Researcher: The target is a JAB1/MPN/MOV34 metalloenzyme domain-containing protein from candidate phyla bacteria.

Target sequence: MGSLRIAADLLAAMRAHGEETFPDECCGALLREAGGSLSLRRWTNIQNQLHRDDPEKHPRNARTAYYIDPKELLAVTRELDEAGGAIAALYHSHPDHAAYFSAEDRARAVIEDWDEPIYPDAAYIVLSVMGGEARDIKAFVWDDDAREFVEQDVEADQ

Starting nanobody, numbered sequentially like the target: QVQLVESGGGLVQAGGSLRLSCAVSGRTRSTILMGWFRQAPGKEREFVATISDPRGNTLYADSVKGRFTISRDTAKNMVFLQMNSLKIEDTALYYCAVIEGLYGMSVSDPEAYHYWGQGTQVTVSS

Co-folded model of the target and the binder:
Amino acid sequence: MGSLRIAADLLAAMRAHGEETFPDECCGALLREAGGSLSLRRWTNIQNQLHRDDPEKHPRNARTAYYIDPKELLAVTRELDEAGGAIAALYHSHPDHAAYFSAEDRARAVIEDWDEPIYPDAAYIVLSVMGGEARDIKAFVWDDDAREFVEQDVEADQ
Amino acid sequence: QVQLVESGGGLVQAGGSLRLSCAVSGRTRSTILMGWFRQAPGKEREFVATISDPRGNTLYADSVKGRFTISRDTAKNMVFLQMNSLKIEDTALYYCAVIEGLYGMSVSDPEAYHYWGQGTQVTVSS
């Protein structure tokens, strides 16, 4: 059984992000710098815009779904390329729901054509925000043998 | 920054073969899907084939399946498209493209690809 160790101030920032966007889902990342330290990057959830612009293609709004702004994702990818870092985790919140890895979450985390993870070395972190207050945080990582995301404990670092 | 340079295009008779090459420079650890697209005059850019790194998974458009083979040489940062049994309808400008970060898109969607080469012309004659 594995666990994911995250600095307490990063966990607090993640919780703050989820509370700030409630009742909408937040999304963001933990970035690993070249030296091994982690930093948090908030991303814009553009799901409400997509829902307004094309509700047939995007029937869910930001209360029940998230969509990472593609420009922000690309910018982070380019930043990490130049600095020699990586995405260590992707996080989002579940307003008024438990911290679990849903079928929809899994569908967005894999390349459907091959049923393979988009970010095989990253954790997916789900934050529960109940009534505007951050609660449980859980992490899910790809297990190549099981071909599934398996839950891991999230532990605060000193 | 990722840069892509295609080569190997040319004029070939129907039924013949060509091998396209794409030299990929400046790739990152996030640059893990490499593909080929093509565009015939007056048509939309269409998916041909893609290959993942490091696992080597492949996907082909139905129109080329069984005739085209995508491959890579990771040590040389090269991706290849072997085109056999060429048909007149394969005439197009062939582009190499790379995905850097993917969310909410299919690997056959040209909008998923962030870096593109300038293309190499393949012309198939009767």

Modeller: All structures and outcomes here come from comparing predicted complexes, not from measurement.

Researcher: What happens with Arg27Tyr + Leu59Asp in the nanobody?

Modeller: This mutant underperforms the starting design badly in silico. Leu59, in CDR2, originally rests against the target's Asp113 and Trp114, while Arg27, in CDR1, has no stable partner. The mutant cannot be placed reliably, so its contacts are unknown. A carboxylate beside Asp113 could be repelled and would cover the tryptophan poorly, but that is an inference, and Tyr27 may contribute.

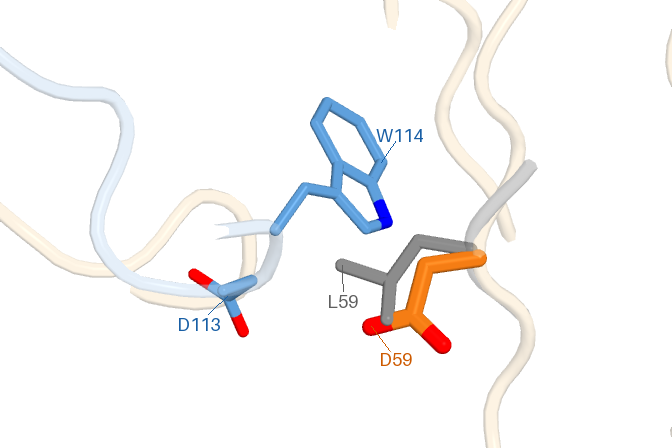
Leu59Asp beside the target's Asp113 and Trp114, with the old side chain in gray, the new one in orange and target residues in blue. These views use one predicted model apiece and draw its polar contacts as dashes; some don't hold up in repeat predictions, and the text doesn't count them.

Researcher: And Ser30Gln + Tyr103Leu + Val107Asn?

Modeller: The modelled interface deteriorates sharply, again leaving no trustworthy pose. In the baseline, Tyr103 of CDR3 lies against the target's Tyr66, Tyr67, Ile68 and Arg108 and hydrogen-bonds to the Tyr66 backbone. Ser30 only grazes the target's Thr77, and Val107 its Ile111 and Asp113. Losing such a well-connected ring is a plausible cause, though the three replacements cannot be separated.

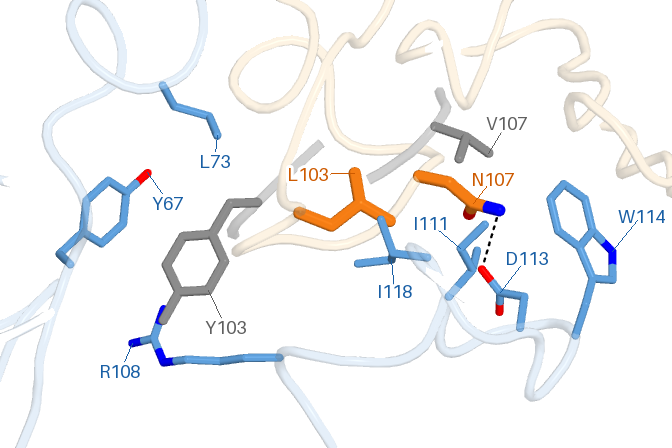
Tyr103Leu and Val107Asn with target residues including Tyr67, Arg108, Ile111 and Asp113.

Researcher: How does Leu59Thr + Gly101Ser + Gly104Val fare?

Modeller: It underperforms in silico, so the starting design remains the baseline. Thr59 hydrogen-bonds to the target's Trp114 but gives up leucine's packing there and on Asp113, although the nanobody's Val107 now leans on both. In CDR3, Ser101 and Val104 make only glancing contacts, as the glycines did. The hydrogen bond may be a poor trade for nonpolar cover, or the loop may need glycine's flexibility.

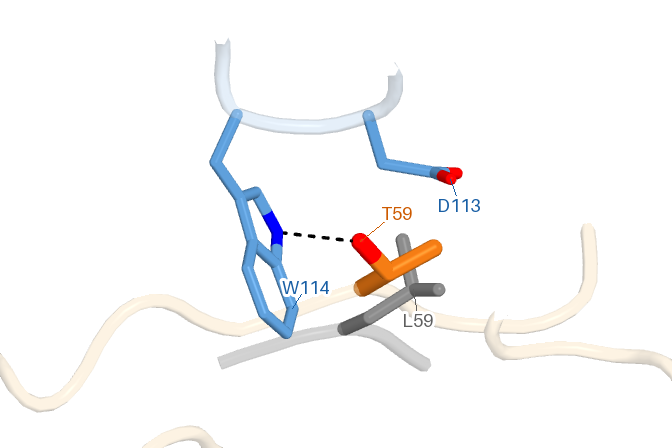
Leu59Thr next to the target's Asp113 and Trp114.

Researcher: What about Glu100Val alone?

Modeller: The modelled interface improves, and this becomes the baseline. Glu100, in CDR3, only skims Leu74, Thr77 and Arg78 on a target helix, whereas valine sits against Thr77. CDR1 also adjusts around the target's Asp81: Arg27 takes over the packing from Thr28, and Ser30 hydrogen-bonds to it through both backbone and side chain. A compact nonpolar group probably suits this helix face better than a charge without a salt bridge.

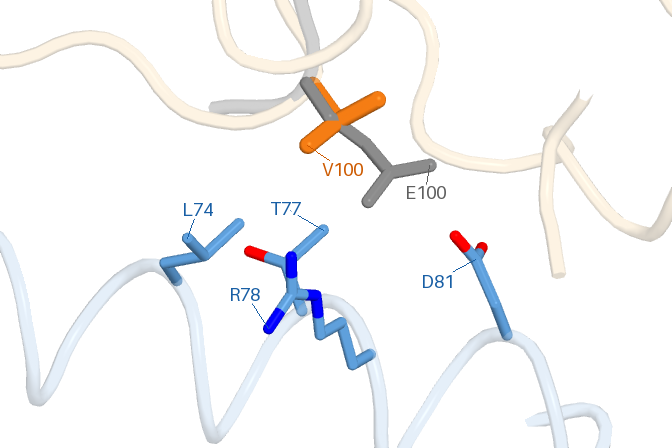
Glu100Val with the target's Leu74, Thr77, Arg78 and Asp81.

Researcher: With Val100 in place, what does Tyr103Phe + Val107Ile do?

Modeller: It outperforms the baseline in silico, and both replacements are carried forward. Phe103 keeps all four of tyrosine's packing partners while dropping its hydrogen bonds to the target's Tyr66 backbone and Arg108. Ile107, one carbon larger than valine, turns marginal contact into packing on the target's Ile111, Asp113 and Trp114. The hydroxyl therefore looks dispensable here, but the gain could come from either change.

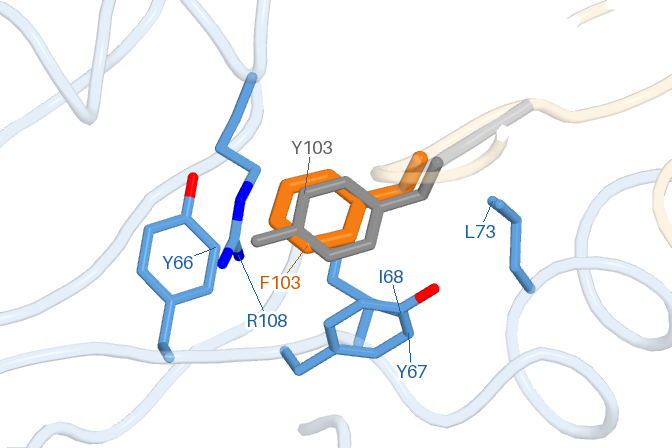
Tyr103Phe among the target's Tyr66, Tyr67, Ile68 and Arg108.

Researcher: What comes of Phe103Leu + His114Phe?

Modeller: A large deterioration of the modelled interface. Leu103 holds on to only Ile68 of the ring's four target partners. At the far end of CDR3, the nanobody's Phe114 adds the target's Leu73 to histidine's contact with Leu74. Elsewhere, Arg27 loses the target's Asp81 and Ile32 loses its Tyr119. Leucine seems unable to replace a broad, flat ring, though Phe114 may share the blame.

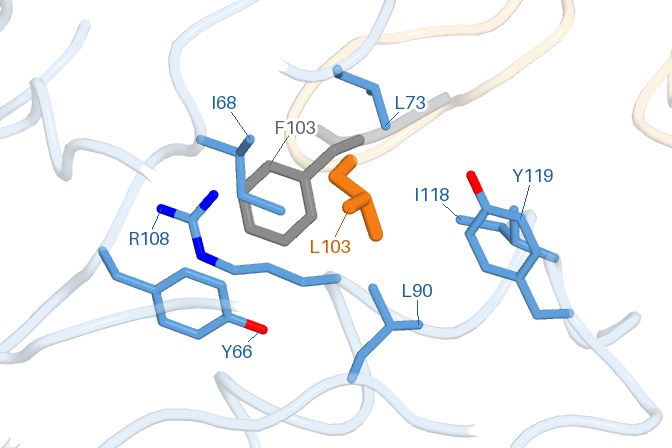
Phe103Leu with target residues including Tyr66, Ile68 and Arg108.

Researcher: And Arg55Ile, in CDR2?

Modeller: The modelled interface is essentially unchanged, and the baseline keeps arginine. Arg55 forms salt bridges with the target's Glu116 and Asp144, while isoleucine merely brushes Glu116. The contacts alone would suggest a loss. Perhaps these ion pairs barely repay the cost of shedding water.

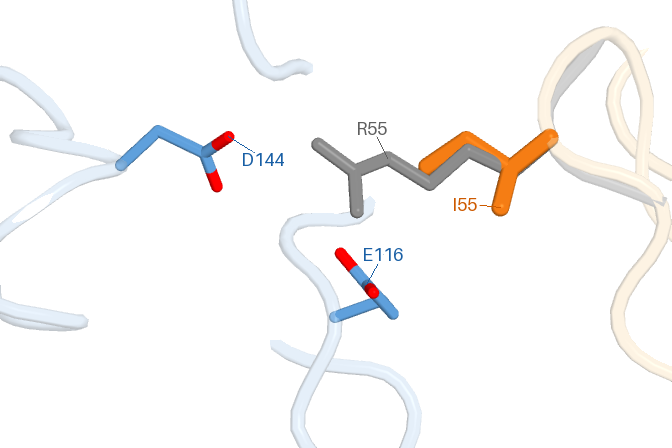
Arg55Ile near the target's Glu116 and Asp144.

Researcher: What is the result for Asn57Thr + Phe103Tyr + Gly104Ala?

Modeller: The mutant underperforms by a wide margin in silico. Thr57, in CDR2, keeps asparagine's contact with the target's Trp114 and adds packing and a hydrogen bond to Glu116. Tyr103 regains its hydrogen bonds, and Ala104 presses on the target's Tyr67 and Arg108, which glycine hardly reached. However, the nanobody's Arg55 lets go of Glu116, and Thr28 replaces Arg27 at the target's Asp81.

These contacts do not readily explain so large a drop. Both mutants that replace Gly104 fare worse, hinting that the loop needs glycine there, but neither isolates it.

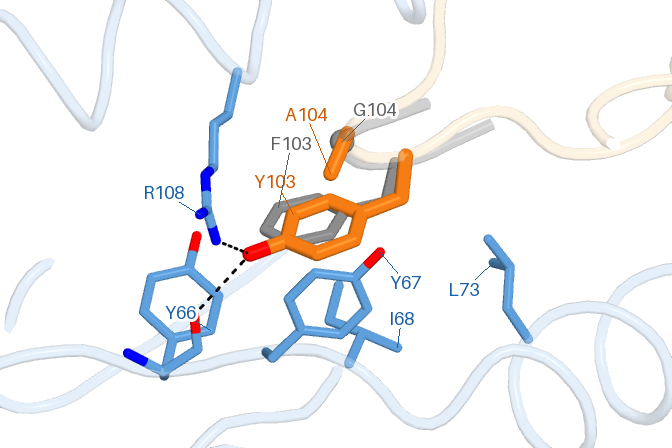
Phe103Tyr and Gly104Ala with the target's Tyr66, Tyr67, Ile68 and Arg108.

Researcher: How about Gly101Ala?

Modeller: It performs on a par with the baseline in silico and is not kept. The methyl group settles against the target's Leu73 and Thr77, where glycine makes only faint contact. There seems to be room for a small side chain, but little reward for it.

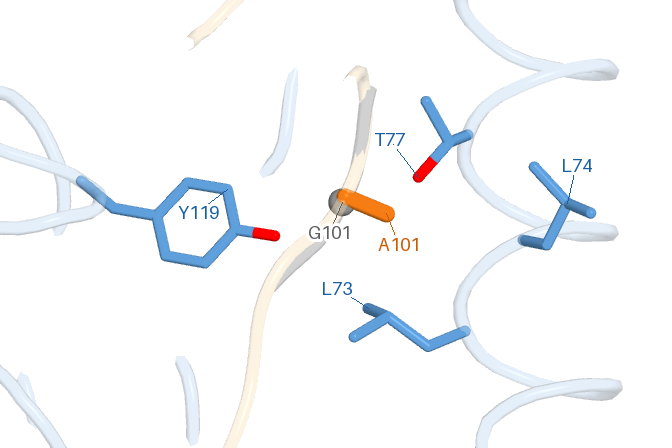
Gly101Ala beside the target's Leu73, Leu74, Thr77 and Tyr119.

Researcher: What does Ser30Gly + Leu59Tyr + Ile107Val give?

Modeller: The modelled interface deteriorates severely. Gly30 loses both of serine's hydrogen bonds to the target's Asp81. Val107 retreats from the target's Ile111, Asp113 and Trp114, and the nanobody's Leu102 also slips off Ile111. Tyr59 keeps the same partners as leucine. Loosening two separate patches could account for the result, although their shares are unknown.

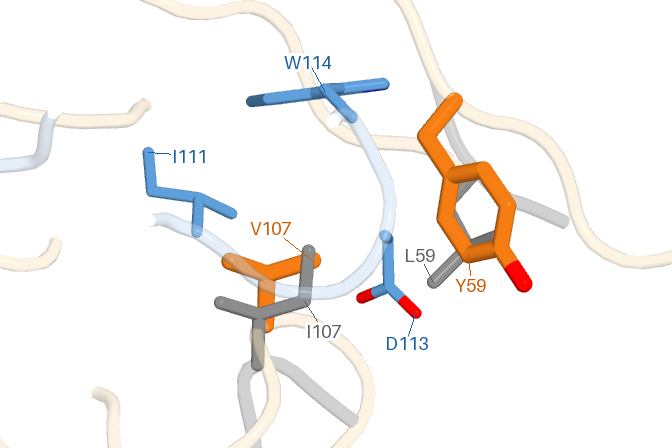
Ile107Val and Leu59Tyr with the target's Ile111, Asp113 and Trp114.

Researcher: And Val100Ile?

Modeller: The modelled interface holds about level, so valine stays. Isoleucine keeps the contact with the target's Thr77 and also reaches Leu74. Both side chains are nonpolar and beta-branched, and the smaller one apparently suffices.

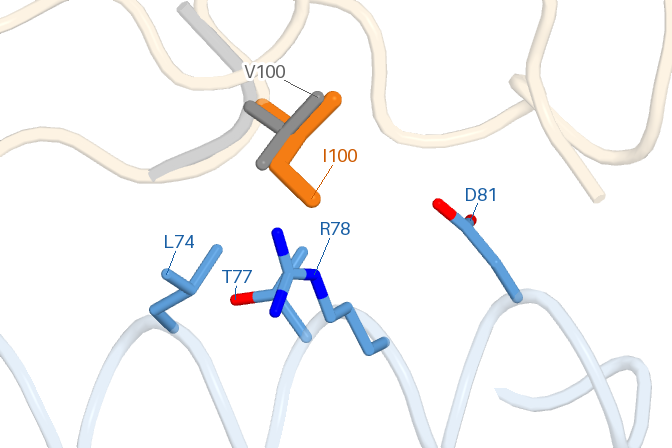
Val100Ile with the target's Leu74, Thr77, Arg78 and Asp81.

Researcher: What about Val100Leu + Phe103Tyr + His114Gln?

Modeller: That combination underperforms the baseline in silico. Leu100 still meets the target's Thr77, Gln114 still meets its Leu74, and Tyr103 restores the hydrogen bonds to its Tyr66 and Arg108. The contacts offer no clear explanation, but extra hydrogen bonds evidently do not guarantee a better prediction.

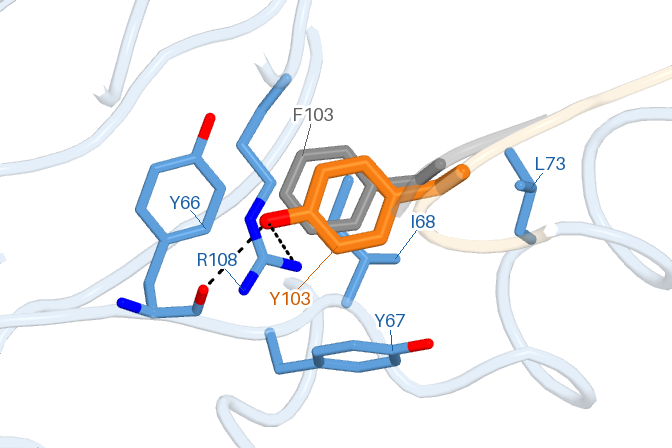
Phe103Tyr among the target's Tyr66, Tyr67, Ile68 and Arg108.

Researcher: How does Arg27Lys + His114Ile compare?

Modeller: In silico, it underperforms heavily. Lys27 keeps the positive charge but only skirts the target's Asp81 through Gly84, whereas arginine rests on Asp81. Ile114 retains the contact with the target's Leu74. Meanwhile, Ser30 loses its backbone bond to the target's Asp81, Ile32 leaves its Tyr119, and Leu102 leaves its Ile111, with Asn57 gaining a hydrogen bond to its Glu116. The scattered losses suggest a shift in how the nanobody sits, which either replacement might cause.

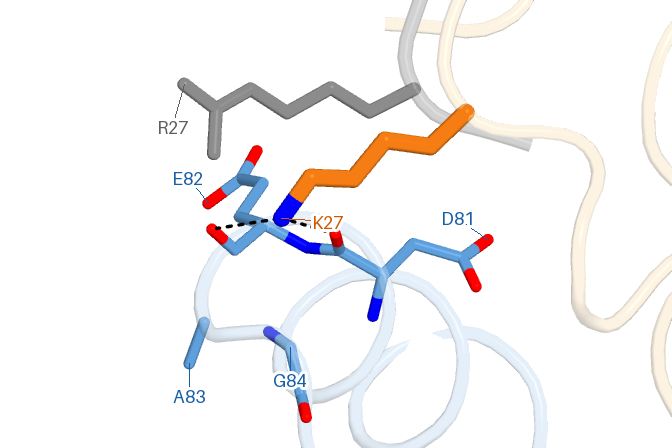
Arg27Lys near the target's Asp81, Glu82, Ala83 and Gly84.

Researcher: What happens with Leu33Ala + Asp53Trp + Pro54Arg?

Modeller: The modelled interface improves, making this the new baseline. In CDR2, Pro54 has no lasting contact, but Arg54 lies against the target's Pro120 and forms a salt bridge with Asp121. Ala33, in CDR1, gives up leucine's contact with the target's Trp114, and neither residue at position 53 engages the target steadily. The target's Glu116 exchanges its salt bridge with Arg55 for hydrogen bonds from Ser52 and Asn57.

Adding a positive charge and removing a negative one plausibly suits this acidic region, though no single replacement can be credited.

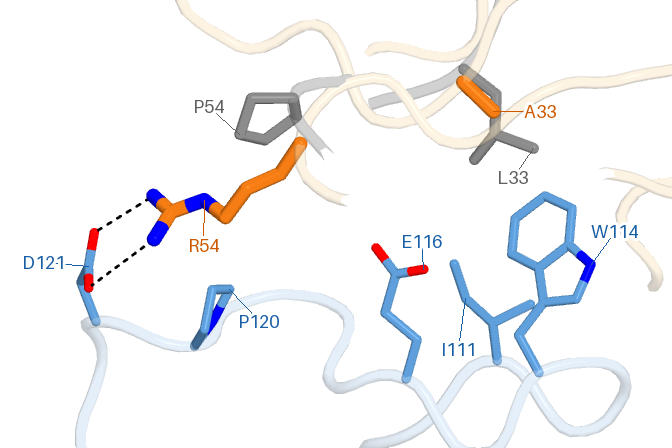
Pro54Arg and Leu33Ala with target residues including Trp114, Glu116, Pro120 and Asp121.

Researcher: And His114Asn on that baseline?

Modeller: It makes no appreciable difference in silico, so histidine stays. Asparagine rests on the target's Leu74 just as histidine does, while the nanobody's Arg55 loses contact with the target's Pro117. The imidazole ring itself seems unnecessary.

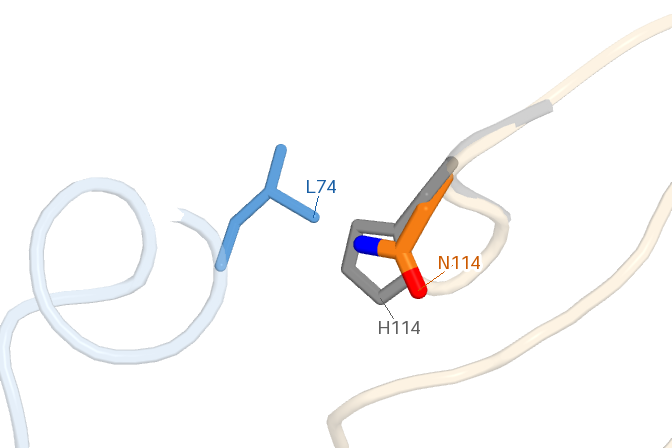
His114Asn beside the target's Leu74.

Researcher: Which design is best overall?

Modeller: The one carrying Leu33Ala + Asp53Trp + Pro54Arg + Glu100Val + Tyr103Phe + Val107Ile. It greatly outperforms the starting nanobody in silico, and its interface is predicted with confidence.

Final sequence: QVQLVESGGGLVQAGGSLRLSCAVSGRTRSTIAMGWFRQAPGKEREFVATISWRRGNTLYADSVKGRFTISRDTAKNMVFLQMNSLKIEDTALYYCAVIVGLFGMSISDPEAYHYWGQGTQVTVSS

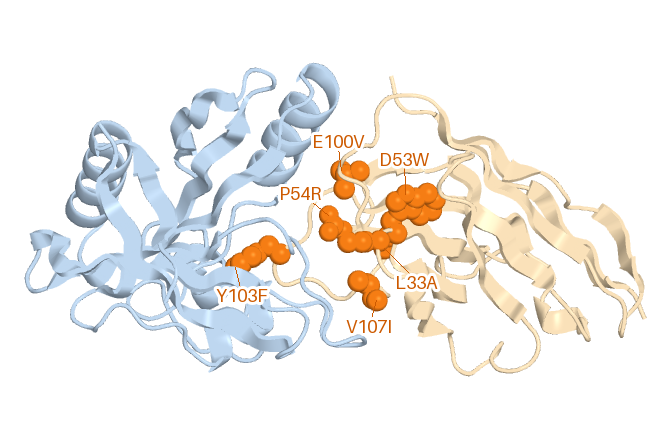
The final complex, with the target in pale blue, the nanobody in pale orange and side chains that differ from the start as orange spheres.

Researcher: What does this target want from a binder?

Modeller: The predictions favor nonpolar packing from CDR3. That means an aromatic ring at 103 against the target's Tyr66, Tyr67, Ile68 and Arg108, Leu102 against its Ile111 and Ile118, isoleucine at 107 reaching its Trp114, and valine or isoleucine at 100 on its Thr77. The support for position 100 is the most direct, because it comes from single replacements.

Around that core, they favor CDR2 covering the target's Trp114, with leucine at 59, hydrogen-bond donors at 52 and 57 for its Glu116, and arginine at 54 for its Asp121. In CDR1, Arg27 and Ser30 hold the target's Asp81. Isoleucine at 55, alanine at 101 and asparagine at 114 are each tolerated without gain.

The predictions argue against glutamate at 100. More tentatively, since these come in combinations, they suggest avoiding leucine at 103, small polar or acidic residues at 59, bulky nonpolar residues at 114, and replacements of Arg27, Ser30 or Gly104.